The target was a delta glutathione S-transferase from Acrididae.

Target sequence: MPSIILYGNELSPPSRAAKMIAEKLGVDVDFKRTYPIKGECKKPEYLKINPMHTIPTIIDGPFTLSDSHAIVAYLVDRFGKNDSLYPKDIQKRSKVNERLCFDISLFTKVLKFVVGPLLRTHEPTEELRNDCIDGLETVERFLSASKFIAGDDLTVADYCYYCTITFVDIPQKGVIDLKKYKNIQRWMDLIHKTCPLFTKYDQIAEKAFQIYLEDGPY

Starting minibinder: MTKEELKELIEARKEEHSDELDRPLVRELFLNAIMLVQNADGDLETLKENLAKMVDAAEKADLPEEFKEDFQELAEAAVEYFEEEFKSR

Structure prediction before any mutation:
Amino acid sequence: MPSIILYGNELSPPSRAAKMIAEKLGVDVDFKRTYPIKGECKKPEYLKINPMHTIPTIIDGPFTLSDSHAIVAYLVDRFGKNDSLYPKDIQKRSKVNERLCFDISLFTKVLKFVVGPLLRTHEPTEELRNDCIDGLETVERFLSASKFIAGDDLTVADYCYYCTITFVDIPQKGVIDLKKYKNIQRWMDLIHKTCPLFTKYDQIAEKAFQIYLEDGPY
Amino acid sequence: MTKEELKELIEARKEEHSDELDRPLVRELFLNAIMLVQNADGDLETLKENLAKMVDAAEKADLPEEFKEDFQELAEAAVEYFEEEFKSR
């Protein structure tokens, strides 16, 4: 089975989502640890494969693809033994796509509130906090109507949302109390019971943050 | 101590230890402390647990003893503030 190359790092929520899906599907991954904060995504050779200068990025033979939301969908269609994680049914797939699109904005809100202040690019403001809270309240409403993010079954959307939402509490513990969101809490518990990879990647994420705190490469 | 007085204490300690702010851990400790006091969103037990973890992280780090003592004292002041605030809830 041909391996793919995945550029990313363990602290990056979208990198973890892509890597988790690849692992779930049994895809052989050549993981190339890549650190945007060190300028590695703006080097000319990286810009040739991803002009957005972001992680994750995959290479599958001659094919390159960036953005975790596109990558997870591609991996299921390309390597999945069935369509459960990214259903081929048009209405189910369209709902998954809708939720993947919303996670793009949700992750941006989390990134601006959580990471920007940590890296000293801007101050944490009440407006940025409220944007995160509005995003979490929207997810809470999604989960009031369905068992998983996009319906009754686990999909790639759940992987993306989980990595985004848990990052709210990794650097700035308790600043936004995730325990207040009963549907999100029920959903996180359900995910951990459904797939052991989420527990594994919680530990990977926490370890990566500790490495960052100890002046590691992140 | 009022919420504002506690925030002023945190900022004062951050300034006193400004030479340690190039370290990600030190930035995280002060940022999280300010954000917890400003935007406390959990119950008292959770807030105390988070503050205790921050103190433990500071104690285990290669930081000056004066920093560790100051941060411990800051965390104790925050716990006392939250204990008083939660009595009225």
């Amino acid at each position: 089975m041909p391996s793919i190359i995945l550029y990313g790092n363990e602290l990056s929520p979208p990198s973890r989502a892509a890597k988790m899906i690849a692992e779930k599907l049994g895809v052989d991954v050549d993981f190339k640890r890549t650190y945007p904060i060190k300028g590695e995504c703006k080097k000319p050779e990286y810009l040739k494969i991803n002009p957005m200068h972001t992680i994750p990025t995959i290479i599958d033979g001659p094919f390159t693809l960036s953005d975790s939301h596109a990558i997870v969908a591609y991996l299921v269609d390309r390597f999945g033994k069935n369509d459960s994680l990214y259903p081929k049914d048009i209405q189910k797939r369209s709902k998954v796509n809708e939720r993947l699109c919303f996670d793009i904005s949700l992750f941006t809100k989390v990134l601006k509130f959580v990471v920007g202040p940590l890296l000293r690019t801007h101050e944490p403001t009440e407006e940025l906090r409220n944007d995160c809270i509005d995003g979490l309240e929207t997810v809470e409403r999604f989960l009031s109507a369905s068992k998983f993010i996009a319906g009754d079954d686990l999909t790639v959307a759940d992987y993306c949302y989980y990595c985004t939402i848990t990052f709210v509490d990794i650097p700035q513990k308790g600043v936004i109390d995730l325990k207040k969101y009963k549907n999100i809490q029920r959903w996180m518990d359900l995910i951990h019971k459904t797939c052991p990879l989420f527990t594994k990647y919680d530990q990977i994420a926490e370890k990566a943050f500790q490495i960052y705190l100890e002046d590691g490469p992140y | 101590m009022t919420k504002e007085e506690l925030k002023e204490l945190i900022e004062a300690r951050k300034e006193e230890h400004s030479d340690e702010l190039d370290r990600p851990l030190v930035r995280e400790l002060f940022l999280n402390a300010i954000m917890l006091v400003q935007n406390a969103d959990g119950d008292l037990e959770t807030l105390k647990e988070n503050l205790a973890k921050m103190v433990d992280a500071a104690e285990k780090a290669d930081l000056p003893e004066e920093f560790k003592e100051d941060f411990q004292e800051l965390a104790e002041a925050a716990v006392e503030y939250f204990e008083e605030e939660f009595k009225s809830r």

All structures were computed, and every shift in binding reflects a model's assessment of the predicted interface, not a measurement.

The first design put tyrosine in place of Leu31, a residue in the binder's second helix that rested against the target's Pro117 and Pro124. The change was predicted to be harmless but no help, so the starting design remained the template for further changes. The ring kept both prolines and reached the target's Glu123, but hydrogen bonds came and went elsewhere, perhaps cancelling any benefit.

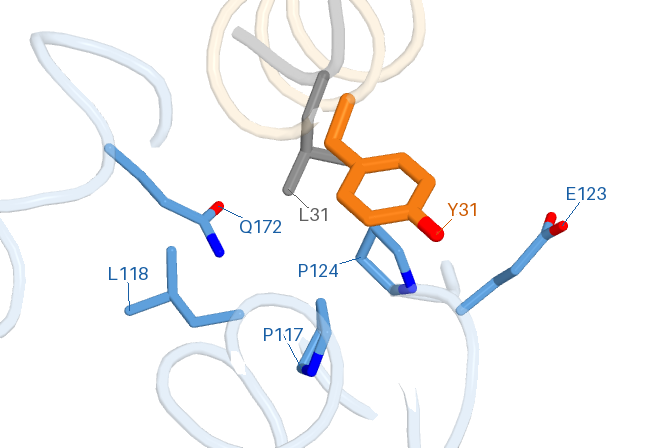
Tyrosine (orange) in place of the binder's Leu31 (gray), with the target's Pro117, Glu123 and Pro124 in blue. In every panel, a dashed line is a polar contact in that particular model; only those that persist from model to model count as bonds in the text.

Methionine in place of Leu31 offered the same prolines a more flexible neighbor. By the model, this design was about as likely to bind as the template, which was retained. Methionine held on to the target's Pro117 and traded Pro124 for Leu118 and Gln172, apparently an even exchange.

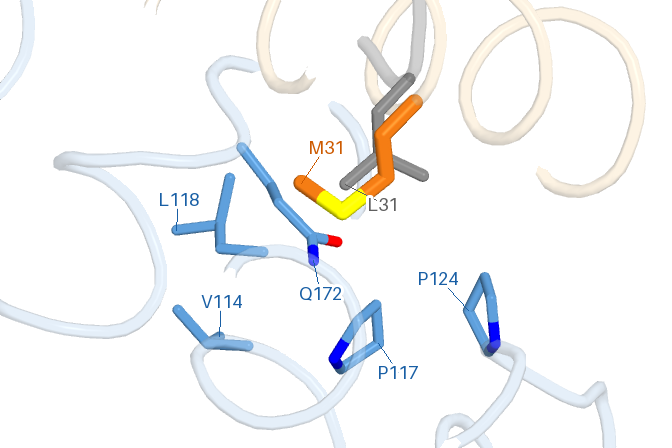
Methionine in place of Leu31, with the target's Pro117, Leu118, Pro124 and Gln172.

In the loop after the second helix, alanine went in place of Gly42, which only grazed the target's Asp177. This was predicted to boost binding, and the design became the template. The new methyl group settled against the target's Gly174, although the binder's Asp41 lost its salt bridge to the target's Arg129. Alanine may have filled a small gap or steadied a flexible loop.

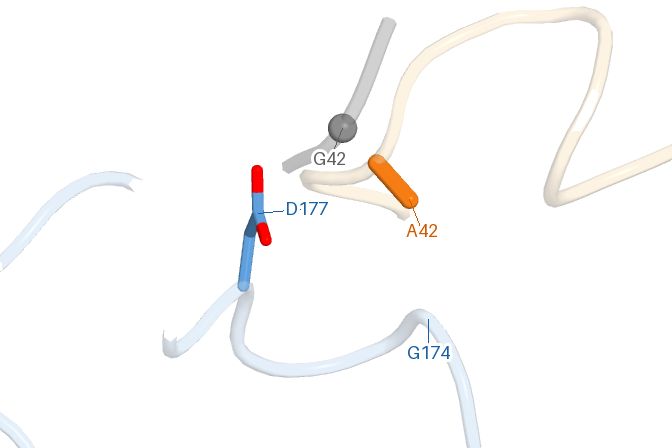
Alanine in place of Gly42, beside the target's Gly174 and Asp177.

The same loop then received glycine in place of Ala40, a residue in faint contact with the target's Gly174 and Val175. Predicted binding hardly moved, and the template kept its alanine. Glycine brushed the same residues just as lightly, suggesting that this methyl group contributed little.

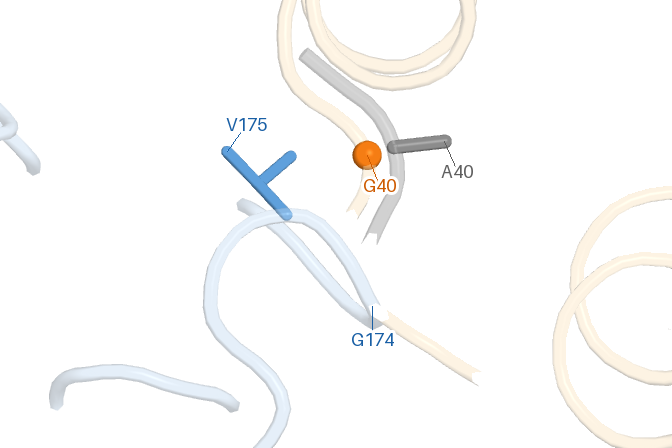
Glycine in place of Ala40, near the target's Gly174 and Val175.

Near the start of the second helix, glutamine was tried in place of Leu25, which lay against the target's Leu213. The design was far less likely to bind, by the model, and was dropped. It could not be placed reliably on the target, so there were no new contacts to interpret. A polar amide was probably a poor substitute in a greasy contact between leucines.

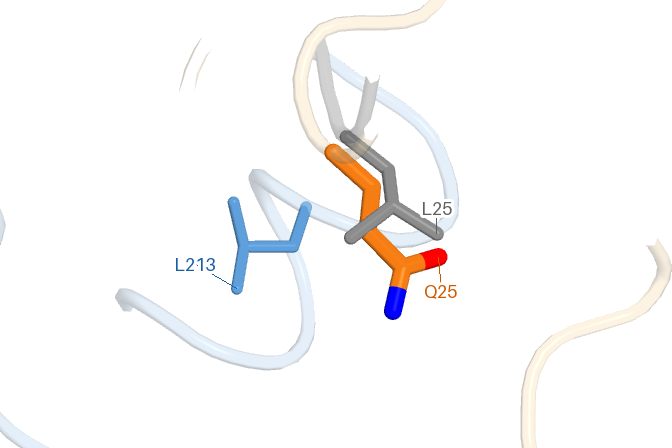
Glutamine in place of Leu25, with the target's Leu213.

Next came asparagine in place of Asp41. This loop aspartate formed a salt bridge with the target's Lys180, touched Ile176 and hydrogen-bonded to the backbone at Gly174 and Asp177. The change was predicted to be harmful and was not kept. Asparagine only skimmed the target's Asp177 and Lys180. Since the two side chains are nearly the same shape, the negative charge likely helped hold the loop against the target.

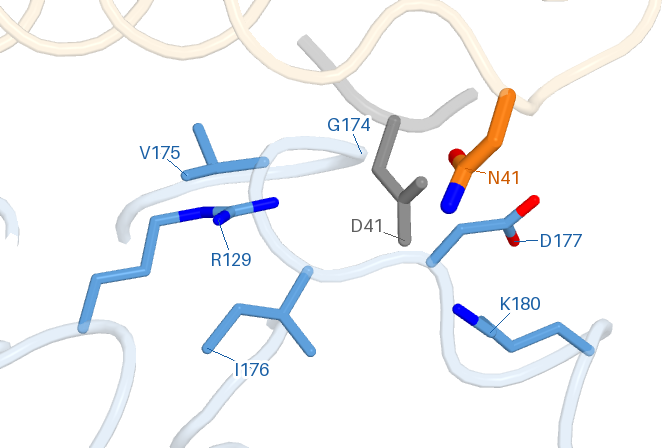
Asparagine in place of Asp41, with the target's Gly174, Asp177 and Lys180.

At the end of the second helix, phenylalanine went in place of Asn39, which hydrogen-bonded to the target's Glu126 and leaned on Arg129. The model predicted a large boost in binding, making this the new template. The ring spread across the target's Phe113, Pro124, Thr125, Glu126 and Arg129, while the backbone hydrogen bond to Arg129 survived. Covering that partly nonpolar patch seemed to be worth much more than the lost bond to Glu126.

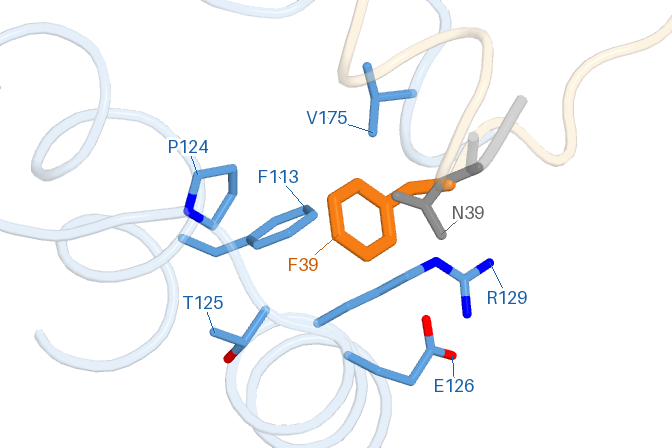
Phenylalanine in place of Asn39, among the target's Phe113, Pro124, Glu126 and Arg129.

Aspartate in place of Phe39 then swapped the ring lying on that patch for a short, charged side chain. This was predicted to diminish binding sharply, so phenylalanine stayed. Of the ring's partners on the target, aspartate retained only Arg129. Having an opposite charge nearby evidently could not make up for leaving Phe113 and Pro124.

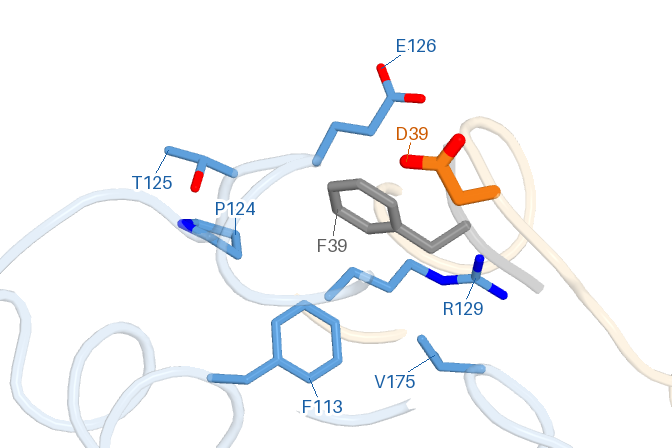
Aspartate in place of Phe39, with the target's Phe113, Pro124 and Arg129.

Midway along the second helix, aspartate was put in place of Asn32, which sat against the target's Gln172. The change was predicted to be very harmful and was discarded. Aspartate still touched Gln172, though the binder's Leu31 no longer did. The contacts did not explain so large a drop, but partly burying a charge without a partner may have been costly.

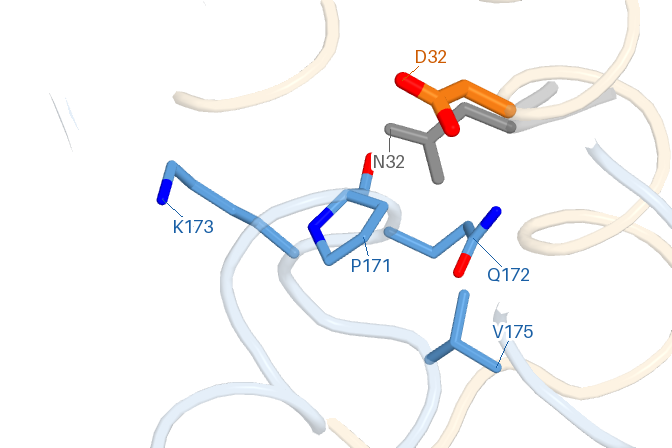
Aspartate in place of Asn32, near the target's Pro171 and Gln172.

Another design had serine in place of Phe39, removing the ring that stretched from the target's Phe113 to Arg129. By the model it was much less likely to bind, and the template stood. Serine hydrogen-bonded to the target's Arg129 and the backbone of Val175, but those bonds were presumably poor compensation for a broad nonpolar contact.

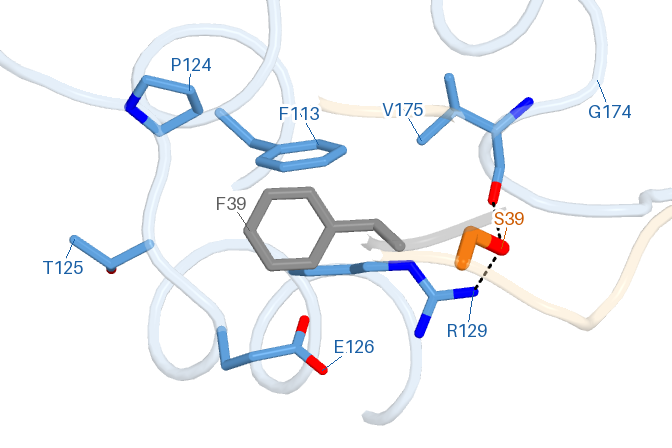
Serine in place of Phe39, with the target's Phe113, Arg129 and Val175.

Isoleucine in place of Glu28 altered a second-helix residue that hydrogen-bonded to the target's Gln172 and lay along Phe209 and Leu213. Predicted binding diminished greatly, and glutamate was kept. Isoleucine preserved the nonpolar contacts and added the target's Leu118 and Pro171. However, the bond to Gln172 vanished, as did a backbone hydrogen bond between the binder's Leu25 and the target's Leu213. Those polar links may have mattered more than extra greasy surface.

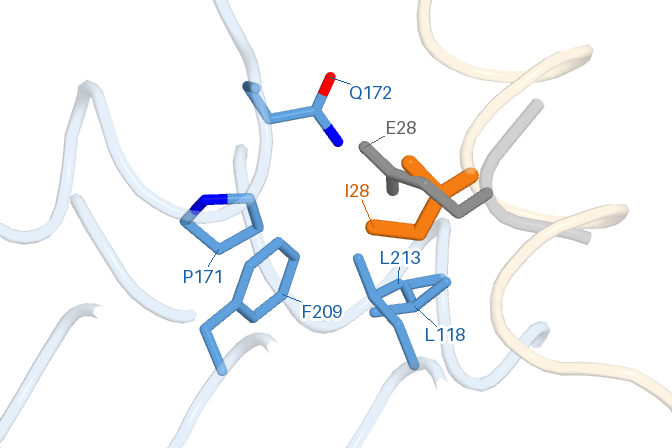
Isoleucine in place of Glu28, among the target's Leu118, Gln172, Phe209 and Leu213.

Tryptophan was then tried in place of Leu31, which in this template touched the target's Pro117, Leu118 and Gln172. The model predicted serious harm to binding, so leucine remained. Tryptophan exchanged the target's Gln172 for Pro124, and the binder's Leu25 again lost its backbone bond. Tyrosine and methionine had been tolerated here, albeit in an earlier template, so the bulkier double ring may have nudged the helix out of position.

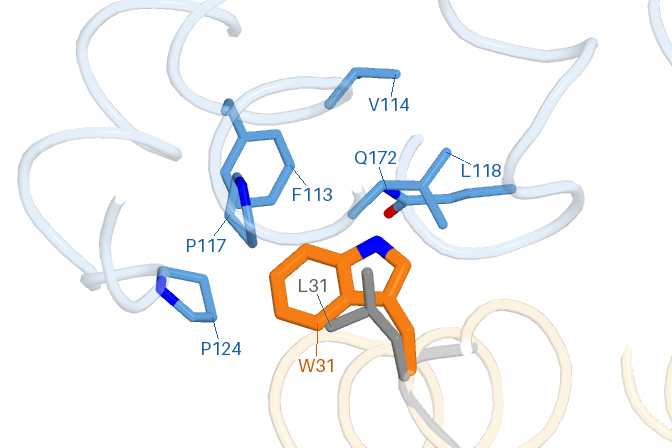
Tryptophan in place of Leu31, with the target's Pro117, Leu118, Pro124 and Gln172.

One helical turn along, glutamine went in place of Met35, which nestled among the target's Phe113, Pro124, Gln172 and Val175. This design was less likely to bind, by the model, and was set aside. Glutamine made a hydrogen bond to Gln172 but lost touch with Phe113. The mostly nonpolar surroundings probably suited methionine better than an amide of similar length.

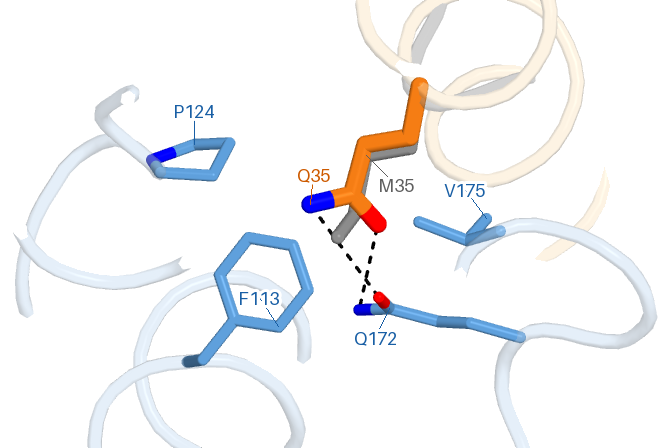
Glutamine in place of Met35, among the target's Phe113, Pro124, Gln172 and Val175.

Isoleucine in place of Phe39 put a branched hydrocarbon where the ring had met the target's Phe113, Pro124 and their neighbors. It was predicted to be very harmful, and the template was unchanged. Isoleucine reached only the target's Arg129 and Val175. Together with the other residues tried here, this suggested that the patch called for the reach and flat face of a ring, beyond simple greasiness.

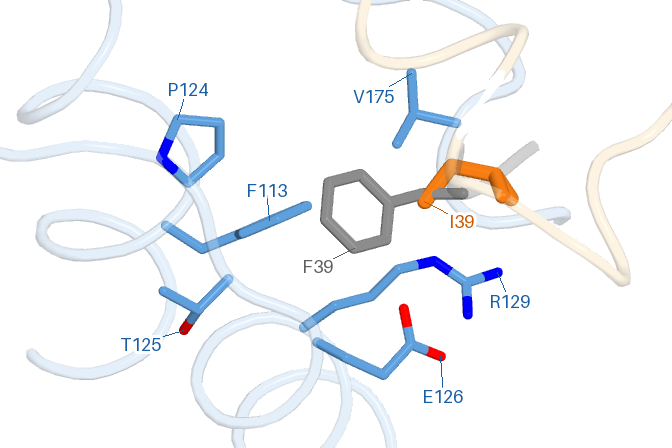
Isoleucine in place of Phe39, with the target's Phe113, Pro124, Arg129 and Val175.

Back in the loop, tyrosine was put in place of Ala42, by then in contact with the target's Gly174 and Asp177. The change was predicted to diminish binding and was not carried forward. Tyrosine found no new partners, and the binder's Asn50 came away from the target's Lys173. With alanine also favored over glycine, the site seemed to suit a small side chain.

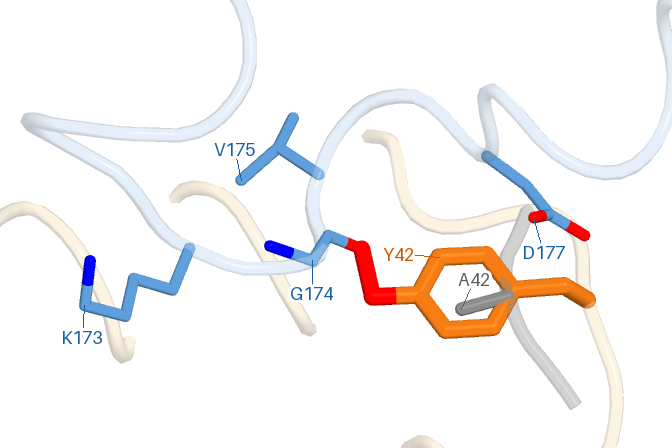
Tyrosine in place of Ala42, beside the target's Lys173, Gly174 and Asp177.

Lysine in place of Glu28 reversed the charge of the residue facing the target's Gln172, Phe209 and Leu213. The model rated this design less likely to bind, so glutamate stayed. Lysine touched the target's Leu118 and Leu213 but gave up Phe209 and the hydrogen bond to Gln172. Isoleucine had lost that bond too, pointing to a possible shared cause.

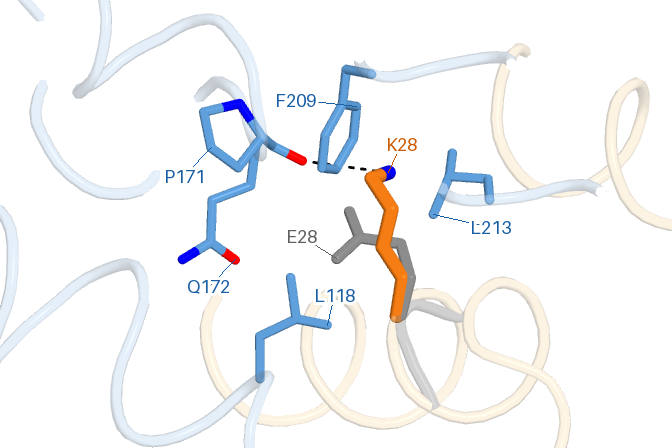
Lysine in place of Glu28, with the target's Leu118, Gln172, Phe209 and Leu213.

Threonine in place of Asn32 revisited the position resting on the target's Gln172. This change was predicted to be helpful and joined the template. Threonine touched the same glutamine, while the binder's Glu28 gained a hydrogen bond to its backbone. A compact side chain without aspartate's charge may have let the helix sit more snugly.

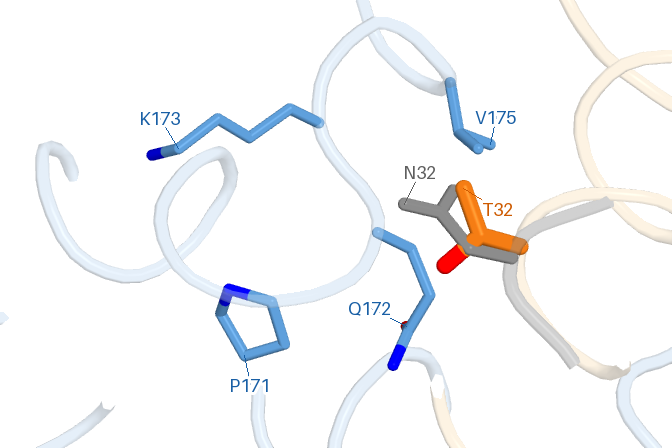
Threonine in place of Asn32, near the target's Pro171, Gln172 and Lys173.

Tyrosine went in place of Ile34, a second-helix residue with no consistent contact with the target. The design was about as likely to bind as before, by the model, and isoleucine was retained. Tyrosine reached the target's Pro124, but other binder residues already touched that proline, perhaps leaving little to gain.

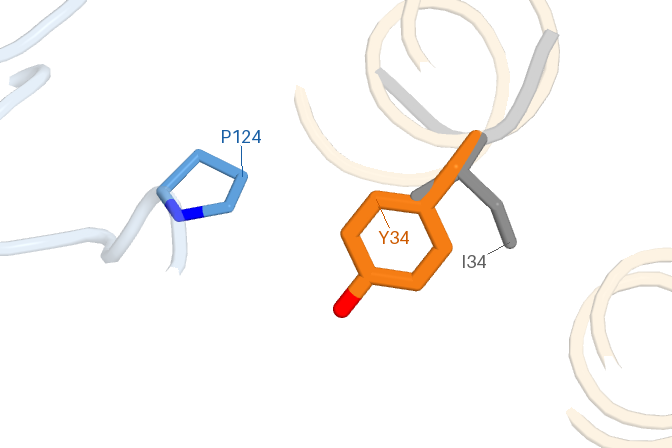
Tyrosine in place of Ile34, with the target's Pro124.

The best design overall carried threonine in place of Asn32, phenylalanine in place of Asn39 and alanine in place of Gly42. By the model, it was far more likely to bind than the starting design, and its interface was predicted with confidence.

Final sequence: MTKEELKELIEARKEEHSDELDRPLVRELFLTAIMLVQFADADLETLKENLAKMVDAAEKADLPEEFKEDFQELAEAAVEYFEEEFKSR

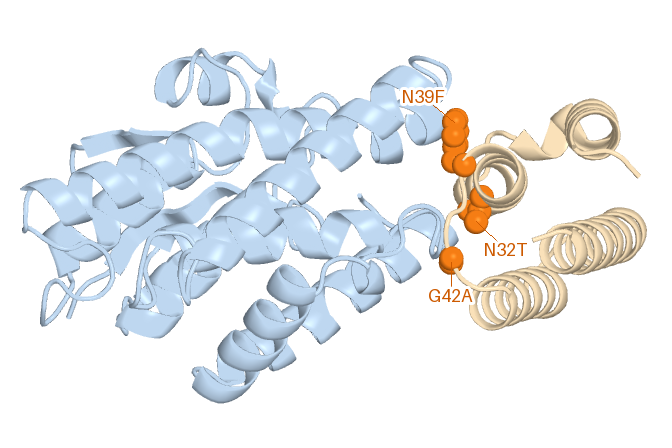
The final complex, with the target in pale blue, the binder in pale orange and the side chains that differ from the start as orange spheres.

For this target, the predictions favored a binder whose second helix laid nonpolar side chains along the surface. They preferred an aromatic ring at binder position 39 and methionine at 35, both against the target's Phe113 and Pro124, along with leucine at 25 against the target's Leu213. Position 31 accepted leucine, methionine or tyrosine beside the target's Pro117. Around the target's Gln172, they favored a hydrogen-bonding glutamate at binder position 28 and a compact, neutral threonine at 32. In the binder's loop, they preferred a negative charge at 41 to pair with the target's Lys180, followed by a small alanine at 42.

The changes to avoid, by the model, were smaller nonaromatic residues in place of the ring at 39, polar amides at 25 or 35, aspartate at 32, loss of the acids at 28 or 41, and the bulk of tryptophan at 31 or tyrosine at 42.